# Antibody Fv against *Kurthia zopfii* excinuclease: interface notes

The target is excinuclease from *Kurthia zopfii*; the chain shown may be one domain of it. The binder is an antibody Fv, with a heavy chain (HC) and a light chain (LC).

Target sequence: MNKRFKITKLDEQQNPTLTLEQCKEYFGTMPDFTYEDAFISKNKEGVTMTIKGDFFMWQIQDVSFPFRFFDGEIYVAVSHPIIMEKVQEIAGDLQAEFIEG

Starting Fv, HC then LC: VH: QVQLQQWGAGLLKPSETLSLTCGVYGESLDYYFYSWVRQPPGKRLEWIGEIFSNGKTNYHPSLKSRVTISLDMSKNQFSLNLTSVTAADTAVYFCARGSYSFRSFLGPWGQGTLVTVSS VL: DIQMTQSPSFVSASVGDRVTITCRASQGVFNSLAWYQQKPGKAPKLVIYAVSNLQSGVPSRFSGSGSGTEFTLTISSLQPEDFATYYCQHHRRYSSFGQGTKLEIK

Co-folded model of the target and the binder:
């Protein structure tokens, strides 16, 4: 079962402050990421599903891992330790925190 | 213990194509990207470009029109082709491994190959 | 195009000395900053990655610090094997190295 993490930067009123524009600027300097306005996945029956949203797709070989921007925060499912290392890198670069959940 | 070993011709004439290969021994290519870096005699290190495990490349803009980096997953090898060489391309060429996390941080490196372009 | 400028270009020092080398980027590079040691005729060797993380097998007398556009490498007590050329490197969209700092025995 994959753990879920979020990358968040809260102001003194506990409001998330990351913006989509900041994320596009940051991830745009990283050649292993591609921005997509939709995510294509398969459910348990193998049916292809399309989910609209703001996705920064981290590409490794033939696999892509979505880092989803939503409502001031970045969400990612961590299925491998290398993804957790990438979460730590991104959080540090953005001067943000990472939290399970 | 991962090791990188490189080979290819070290003496070229102007207008020829530089071709080097780097073999990766002791692990698979799955979780790494690979780079070529060169160093002209007595000068700084110059980053040439990189290739990711999915075949995507990223080249320094000053060399992009002449550079091709290729990956052969079945042989655990990657290569550098630099076309239309001149004396300015004389350098020691290094291959190097990078991690997908904390990018741009290179190690281990190949042993280096001096490539001389005659005048 | 992010240019990396190191200072000083040369350091003449004795065993036991403390040495600090500075690297400046023309634009912010986040924490995408590494330090390498290179001896004559050899490939570079990674010393510090992500500004301040010590690479495995590197002695604890090496340390790194900085943020944004200004970064330092410090060697707290020089040993004979530390005399080499040191390079900083950034990697955002592309990568580049500083011009190097040659550390020589006094």
């Amino acid at each position: 079962m994959n753990k879920r993490f979020k990358i968040t930067k809260l102001d003194e009123q506990q409001n998330p402050t990351l913006t989509l524009e900041q994320c596009k600027e940051y991830f745009g300097t990283m050649p292993d990421f591609t921005y997509e306005d939709a995510f294509i996945s398969k459910n348990k029956e193998g049916v292809t599903m399309t989910i609209k949203g703001d996705f920064f797709m981290w590409q490794i070989q033939d696999v892509s891992f979505p880092f989803r921007f939503f409502d001031g925060e970045i969400y990612v499912a961590v299925s491998h330790p290398i993804i957790m290392e990438k979460v730590q890198e991104i959080a540090g670069d953005l001067q943000a925190e990472f939290i399970e959940g | 213990q991962v090791q990188l070993q490189q080979w290819g011709a070290g003496l070229l004439k102007p207008s020829e194509t530089l071709s080097l290969t780097c073999g990766v021994y002791g692990e698979s290519l799955d979780y790494y990207f690979y780079s070529w870096v060169r160093q002209p005699p007595g000068k700084r290190l110059e980053w040439i470009g990189e290739i990711f495990s999915n075949g995507k490349t990223n080249y320094h803009p000053s060399l992009k029109s002449r550079v091709t980096i290729s990956l052969d997953m079945s042989k655990n090898q990657f290569s550098l082709n630099l076309t239309s060489v001149t004396a300015a391309d004389t350098a020691v060429y290094f291959c190097a491994r990078g991690s997908y996390s904390f990018r741009s941080f290179l190690g281990p490196w190949g042993q280096g190959t001096l490539v001389t372009v005659s005048s | 195009d992010i240019q990396m400028t190191q200072s000083p270009s040369f350091v003449s020092a004795s065993v036991g000395d403390r040495v600090t080398i500075t690297c400046r980027a023309s634009q912010g590079v986040f924490n995408s900053l590494a330090w390498y040691q290179q001896k004559p005729g050899k490939a570079p060797k990674l010393v510090i990655y992500a500004v301040s993380n010590l690479q495995s097998g590197v002695p604890s007398r090496f340390s790194g610090s900085g943020s944004g556009t200004e970064f330092t490498l410090t060697i707290s007590s020089l040993q004979p094997e530390d005399f080499a050329t040191y390079y900083c490197q950034h990697h955002r969209r592309y990568s580049s190295f500083g011009q190097g700092t040659k550390l020589e025995i006094k």

Residues are numbered sequentially along each chain, not by an antibody scheme. Every structure and every verdict on this page is computed; nobody has measured binding here.

## The site on the target

The Fv sits on a surface built from two helical stretches, a strand and some loops. One helical stretch supplies target Glu25, Tyr26 and Thr29, and the other runs from Ile82 through Glu85, Lys86 and Glu89 to Asp93. Between them lie the strand residues Trp58, Gln59 and Ile60, with Met30, Pro31 and Asp32 in a nearby loop. The site is therefore rich in acid, with a few greasy or aromatic patches.

In the starting model, CDR-H2 covers target Pro31, Asp32 and Gln61, while CDR-H3 reaches Trp58, Ile60 and the Glu85 to Glu89 helix. CDR-L1 lies against Tyr26 and Asp93, and CDR-L3 lies along Thr29. Each mutant below is compared with the parent, meaning the best design so far.

## CDR-L1 beside Tyr26 and Asp93

The first mutant carries one change, LC Phe30Tyr. It is more likely to bind, by the model, and becomes the parent. Phe30 packs against target Tyr26 and Asp93, and Tyr30 keeps both contacts. LC Arg92 also gains a side-chain hydrogen bond to the backbone of Tyr26. A plausible reason for the gain is that tyrosine keeps the aromatic ring while adding a polar group that suits a border between an aromatic residue and an acid.

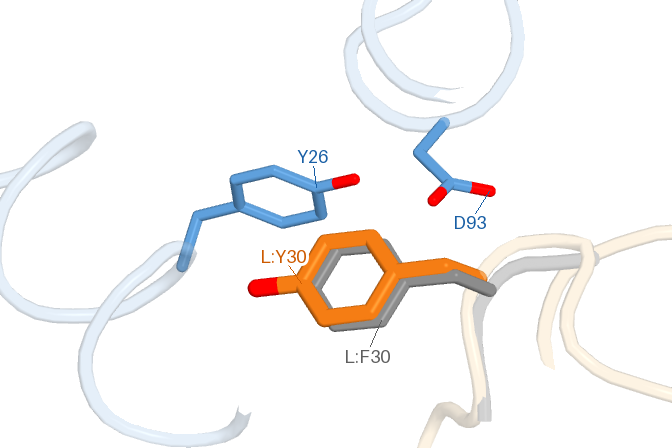
Close-up of LC Phe30Tyr with target Tyr26 and Asp93; the old side chain is gray, the new one orange and the target's residues blue. Here and below, any dashes link polar atoms that lie close in one sampled model; a bond that most other predictions lack is treated as absent in the text.

Two positions along the same loop, the next change is LC Ser32Lys. By the model this mutant is also more likely to bind than its parent, and it is carried forward. Ser32 makes only marginal contact with target Asp93. Lys32 packs against Met30 and Asp93 and forms salt bridges with Glu89 and Asp93. Some heavy-chain contacts disappear: HC Tyr31 leaves Ile60, HC Arg103 leaves Pro31, and HC Phe102 loses its backbone hydrogen bond to Glu89. The likely reason for the net gain is charge, since a lysine now faces two acids.

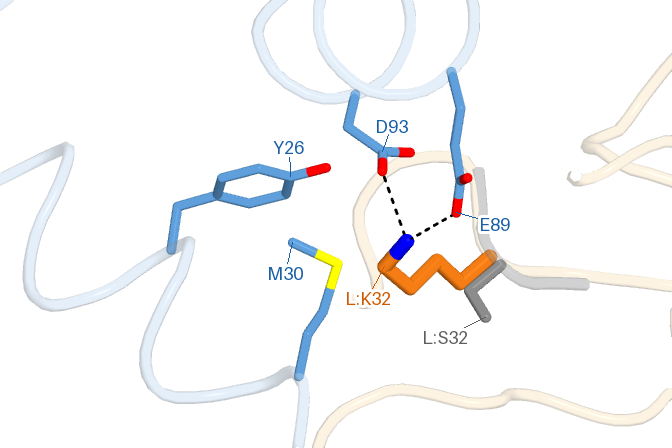
Close-up of LC Ser32Lys with target Tyr26, Met30, Glu89 and Asp93.

## CDR-H3 and the light-chain loops

The next mutant pairs HC Tyr100His with LC Arg92Asn. It is much less likely to bind, by the model, so the parent stays. In the parent, HC Tyr100 packs on target Trp58 and Ile60 and its backbone hydrogen-bonds to Lys86, while LC Arg92 packs on Thr29 and forms a salt bridge with Glu25. The model cannot place the mutant dependably, so its new contacts can't be read. Losing the arginine's positive charge opposite Glu25 may contribute, but the pair doesn't show how much each change costs.

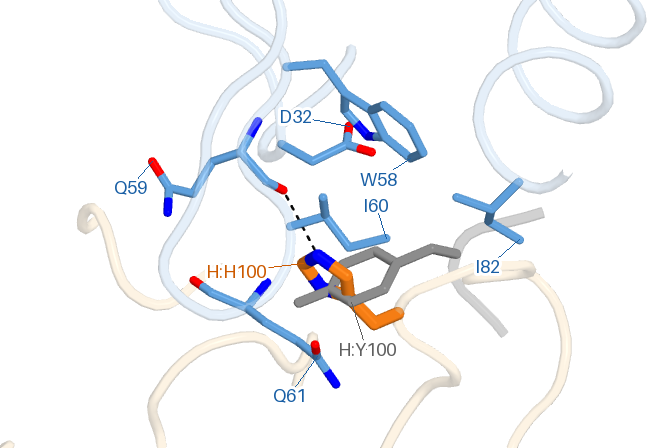
Close-up of HC Tyr100His with target Asp32, Trp58, Gln59, Ile60, Gln61 and Ile82.

LC Tyr30Arg is tried alone, and the model rates it much less likely to bind; the parent is kept. Tyr30 packs on target Tyr26 and Asp93, but the arginine mutant has no trustworthy pose to compare. A positive charge near Asp93 looks reasonable on paper, so the result suggests that the aromatic ring matters more at this position.

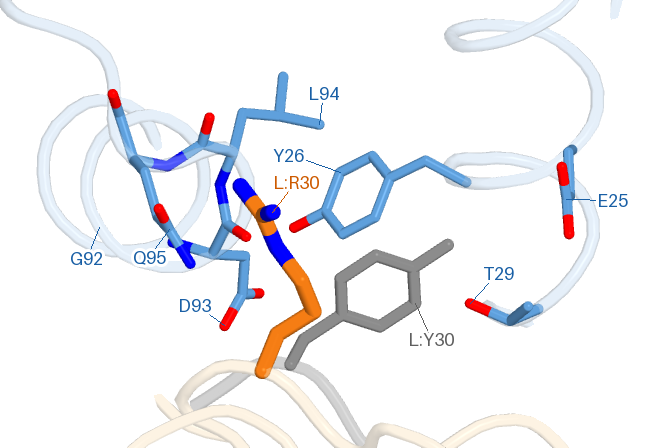
Close-up of LC Tyr30Arg, laid onto the earlier design's pose, with target Glu25, Tyr26, Thr29, Gly92, Asp93, Leu94 and Gln95.

## CDR-H1 and CDR-L3 at the rim

Three changes come together in the next mutant: HC Asp30Gln/Tyr31Leu and LC Arg93Lys. The combination is more likely to bind, by the model, and replaces the parent. The contacts hardly move. HC residue 30 packs on target Gln61 before and after, and residue 31 has only a marginal contact, first with Gln61 and then with Ile82. LC residue 93 still packs on Thr29 and pairs with it backbone to backbone. These contacts don't explain the gain, and it can't be assigned to any one of the three.

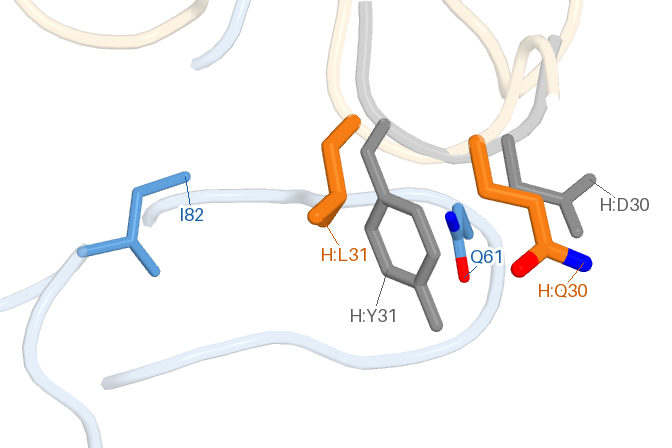
Close-up of HC Asp30Gln/Tyr31Leu with target Gln61 and Ile82.

LC Arg92Tyr, a single change, is much less likely to bind, by the model, and the parent remains. Tyr92 still packs on target Thr29, but the salt bridge that Arg92 makes with Glu25 is gone. LC Lys32 also loses its packing on Met30. Because this change stands alone, the drop belongs to it, and the missing positive charge opposite Glu25 is the likeliest cause.

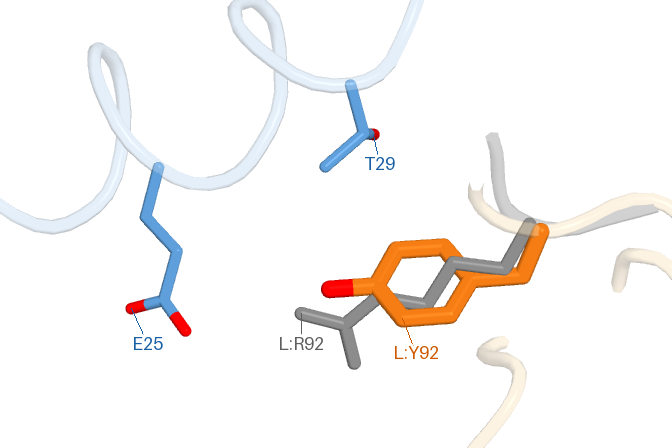
Close-up of LC Arg92Tyr with target Glu25 and Thr29.

HC Gln30Thr leaves predicted binding about the same, so the parent is not replaced. Both side chains pack on target Gln61. Either small-to-medium polar, uncharged residue seems to serve at this edge of the interface.

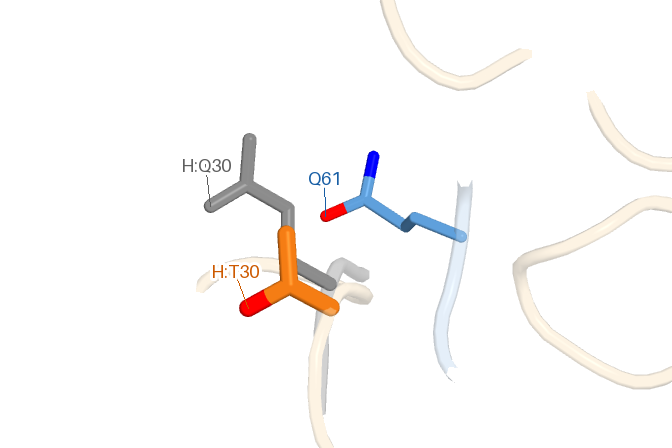
Close-up of HC Gln30Thr with target Gln61.

## The tip of CDR-H3 against the Glu85 helix

The next mutant joins HC Ser101Lys to LC Arg92Trp. By the model it is much less likely to bind, and the parent holds. HC Ser101 packs on target Glu85 and hydrogen-bonds to it, while LC Arg92 holds its salt bridge with Glu25 and packs on Thr29. No reliable pose exists for the mutant. Replacing Arg92 with tyrosine is already costly by itself, so losing that charge again is a reasonable suspect; the effect of Lys101 stays unresolved.

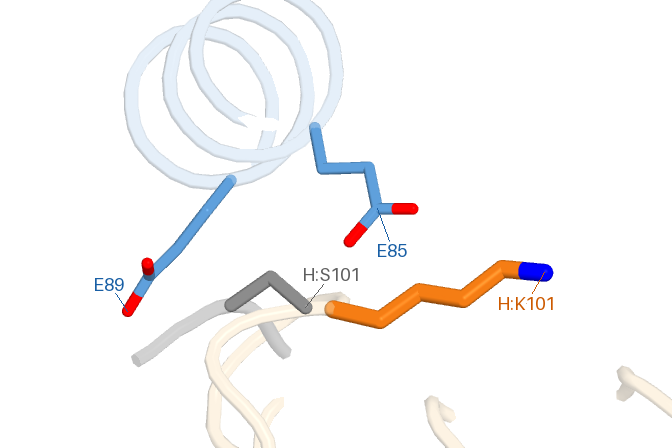
Close-up of HC Ser101Lys with target Glu85 and Glu89.

Two neighbors change in HC Tyr100Leu/Ser101Ala. This mutant is more likely to bind, by the model, and becomes the parent. Leu100 keeps what Tyr100 has: packing on target Trp58 and Ile60 and a backbone hydrogen bond to Lys86. Ala101 gives up the hydrogen bond to Glu85 but packs on Ile82, Glu85 and Lys86. HC Phe102 regains a backbone hydrogen bond to Glu89. Small, nonpolar side chains may fit closely against this mixed surface, though the pair doesn't show which change helps.

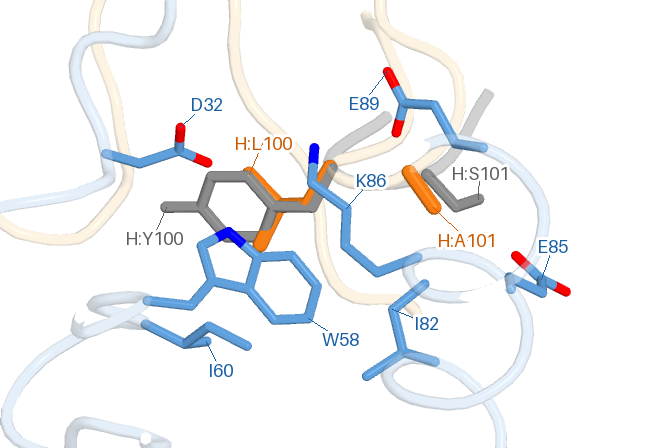
Close-up of HC Tyr100Leu/Ser101Ala with target Asp32, Trp58, Ile60, Ile82, Glu85, Lys86 and Glu89.

## LC position 30 with the new CDR-H3

LC Tyr30Arg is now tested on the parent that carries Leu100 and Ala101. It is much less likely to bind, by the model, and is not carried forward. Tyr30 packs on target Tyr26 and Asp93 here too, and the mutant again lacks a dependable pose. The result matches the earlier one, which supports the reading that an aromatic residue is needed whichever CDR-H3 is present.

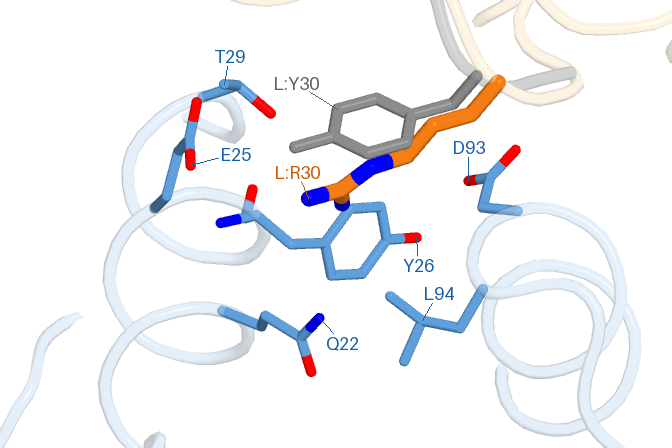
Close-up of LC Tyr30Arg, laid onto the earlier design's pose, with target Gln22, Glu25, Tyr26, Thr29, Asp93 and Leu94.

The same light-chain change then appears with two in the heavy chain, as HC Phe52Val/Arg103Met and LC Tyr30Arg. The mutant is much less likely to bind, by the model, and the parent stands. In the parent, HC Phe52 packs on target Pro31 and Asp32, and HC Arg103 packs on Pro31. The mutant's pose is too uncertain to show what replaces these contacts. Since Tyr30Arg alone gives a large drop, this result says little about Val52 or Met103.

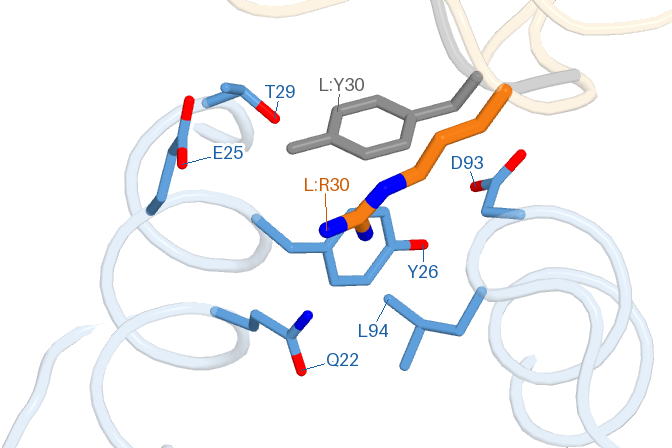
Close-up of LC Tyr30Arg, laid onto the earlier design's pose, with target Gln22, Glu25, Tyr26, Thr29, Asp93 and Leu94.

## CDR-H3 between Trp58 and Glu85

HC Leu100Val/Ala101Arg changes both neighbors at once. The mutant is less likely to bind, by the model, though the drop is not among the large ones, and the parent is kept. Val100 still packs on target Trp58 and keeps the backbone hydrogen bond to Lys86, but it no longer reaches Ile60. Arg101 gains a salt bridge with Glu85 and loses the packing on Lys86. Nearby, HC Ser53 loses its hydrogen bond to the backbone of Gln61, and HC Phe102 loses both its packing on Glu85 and its backbone hydrogen bond to Glu89. The new salt bridge apparently doesn't repay these losses, perhaps because a bulky side chain fits poorly here.

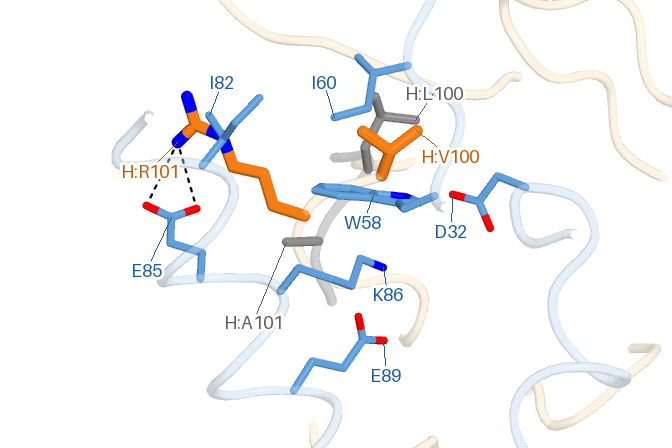
Close-up of HC Leu100Val/Ala101Arg with target Asp32, Trp58, Ile60, Ile82, Glu85, Lys86 and Glu89.

## CDR-H2, CDR-H3 and CDR-L1 across the site

HC Asn54Arg is paired with LC Asn31Asp. Predicted binding becomes much less likely, and the parent is unchanged. HC Asn54 packs on target Gln61; Arg54 instead packs on Asp62 and Val63 and hydrogen-bonds to the backbone of Asp62. LC Asn31 hydrogen-bonds through its side chain to the backbone of Gly92 and through its own backbone to Asp93. Asp31 loses both bonds and sits close to Glu89 and Asp93. Repulsion between like charges is the likely problem, although Arg54 isn't tested separately.

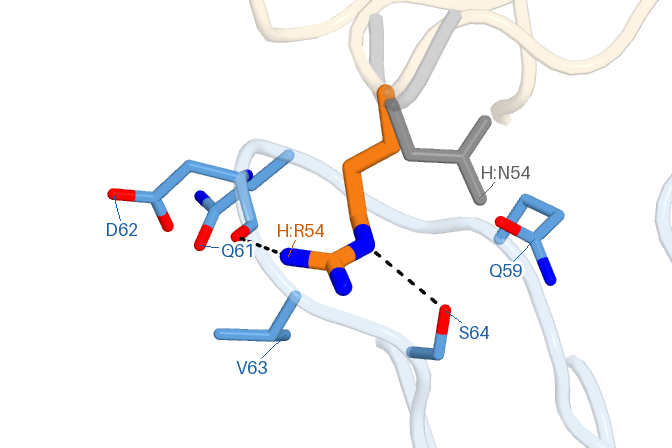
Close-up of HC Asn54Arg, with the old binder laid onto the new pose, and target Gln59, Gln61, Asp62, Val63 and Ser64.

The next mutant combines HC Ala101Ser with LC Lys32Ser. It is much less likely to bind, by the model, so the parent remains. Ser101 recovers a hydrogen bond to target Glu85 but no longer packs on Ile82 or Lys86. Ser32 loses the salt bridges with Glu89 and Asp93 and the packing on Met30. LC Arg92 also shifts, giving up its salt bridge with Glu25 for hydrogen bonds to Thr29 and the backbone of Tyr26. The loss of positive charge beside the acids probably weighs most, but the two changes are not separated.

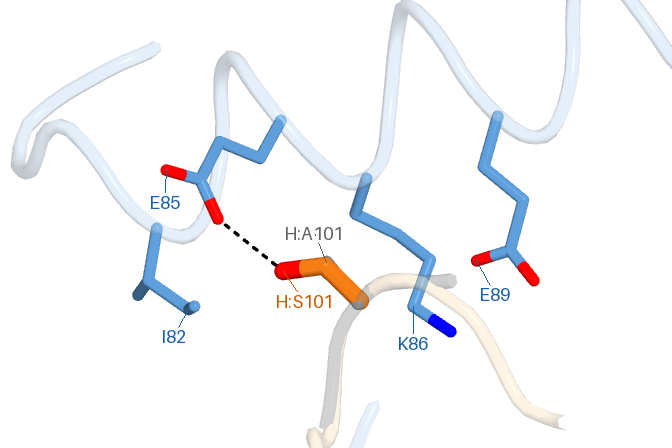
Close-up of HC Ala101Ser with target Ile82, Glu85, Lys86 and Glu89.

HC Asn58Tyr and LC Tyr30Gln make up the following mutant. By the model, it is much less likely to bind than the parent, which is retained. Tyr58 packs on target Pro31 just as Asn58 does. Gln30, however, only grazes Tyr26, Thr29 and Asp93, and LC Asn31 loses its backbone hydrogen bond to Asp93. HC Lys56 and Leu100 also lose their packing on Pro31 and Trp58. Glutamine is polar but has no aromatic ring, which may be why it cannot stand in for tyrosine; any effect of Tyr58 is hidden.

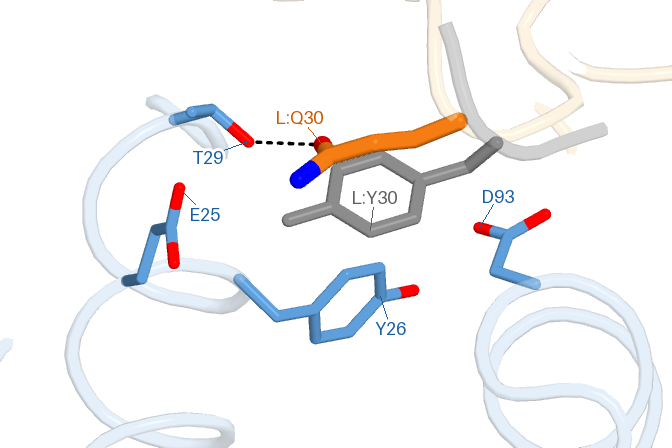
Close-up of LC Tyr30Gln with target Glu25, Tyr26, Thr29 and Asp93.

HC Arg103Ile is joined to LC Tyr30Ile. This mutant too is much less likely to bind, by the model, and the parent is kept. HC Arg103 packs on target Pro31, whereas Ile103 has only a slight contact with Glu89. LC Ile30 keeps Asp93 but loses Tyr26. Contacts from HC Leu100 to Trp58 and from LC Lys32 to Met30 go as well, along with the backbone hydrogen bond of LC Asn31 to Asp93. Isoleucine is greasy but not aromatic, which fits the pattern at LC position 30, while the share due to Ile103 is unknown.

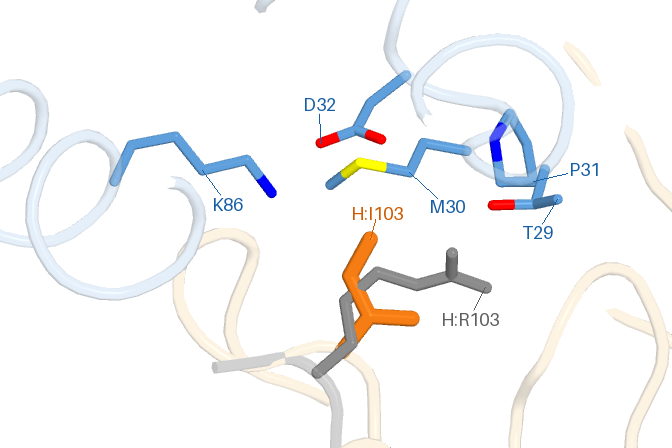
Close-up of HC Arg103Ile with target Thr29, Met30, Pro31, Asp32 and Lys86.

## The final design

The best design is the parent set by HC Tyr100Leu/Ser101Ala. It also carries HC Asp30Gln/Tyr31Leu and LC Phe30Tyr/Ser32Lys/Arg93Lys. By the model it is much more likely to bind than the starting Fv, and its predicted interface is confident.

Final Fv, HC then LC: VH: QVQLQQWGAGLLKPSETLSLTCGVYGESLQLYFYSWVRQPPGKRLEWIGEIFSNGKTNYHPSLKSRVTISLDMSKNQFSLNLTSVTAADTAVYFCARGSLAFRSFLGPWGQGTLVTVSS VL: DIQMTQSPSFVSASVGDRVTITCRASQGVYNKLAWYQQKPGKAPKLVIYAVSNLQSGVPSRFSGSGSGTEFTLTISSLQPEDFATYYCQHHRKYSSFGQGTKLEIK

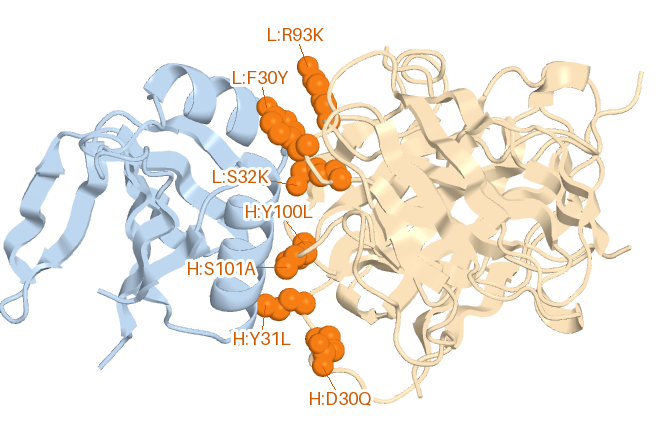
The whole final complex, with the target pale blue, the binder pale orange and the side chains that differ from the start shown as orange spheres.

## What this target wants from a binder

The predictions favor a light chain that brings positive charge to the acidic helices and an aromatic ring to Tyr26. LC position 30 is the clearest case: tyrosine is preferred to phenylalanine, and arginine alone fails in two different parents. Glutamine and isoleucine also accompany large drops, though each comes with a heavy-chain change. LC position 92 should stay arginine, which pairs with Glu25; tyrosine alone is costly there, and asparagine and tryptophan appear only in failing pairs. Lysine at LC position 32 meets Glu89 and Asp93 and is a clear gain over serine. An acid at LC position 31 is best avoided, because those same target acids lie close by.

In the heavy chain, the predictions favor leucine at position 100, against Trp58 and Ile60, with alanine at position 101 beside Ile82, Glu85 and Lys86. That advice applies to the pair, since neither residue is tested alone. A salt bridge from Arg101 to Glu85 is not enough to rescue the Val100/Arg101 pair. Position 30 tolerates glutamine or threonine. HC Phe52, Ser53, Asn54, Lys56 and Asn58 cover Pro31, Asp32 and Gln61, and keeping them is the cautious choice, as is keeping Arg103 on Pro31. The evidence on these residues is thin, because changes at 52, 54, 58 and 103 are tried only in combination and those at 53 and 56 not at all.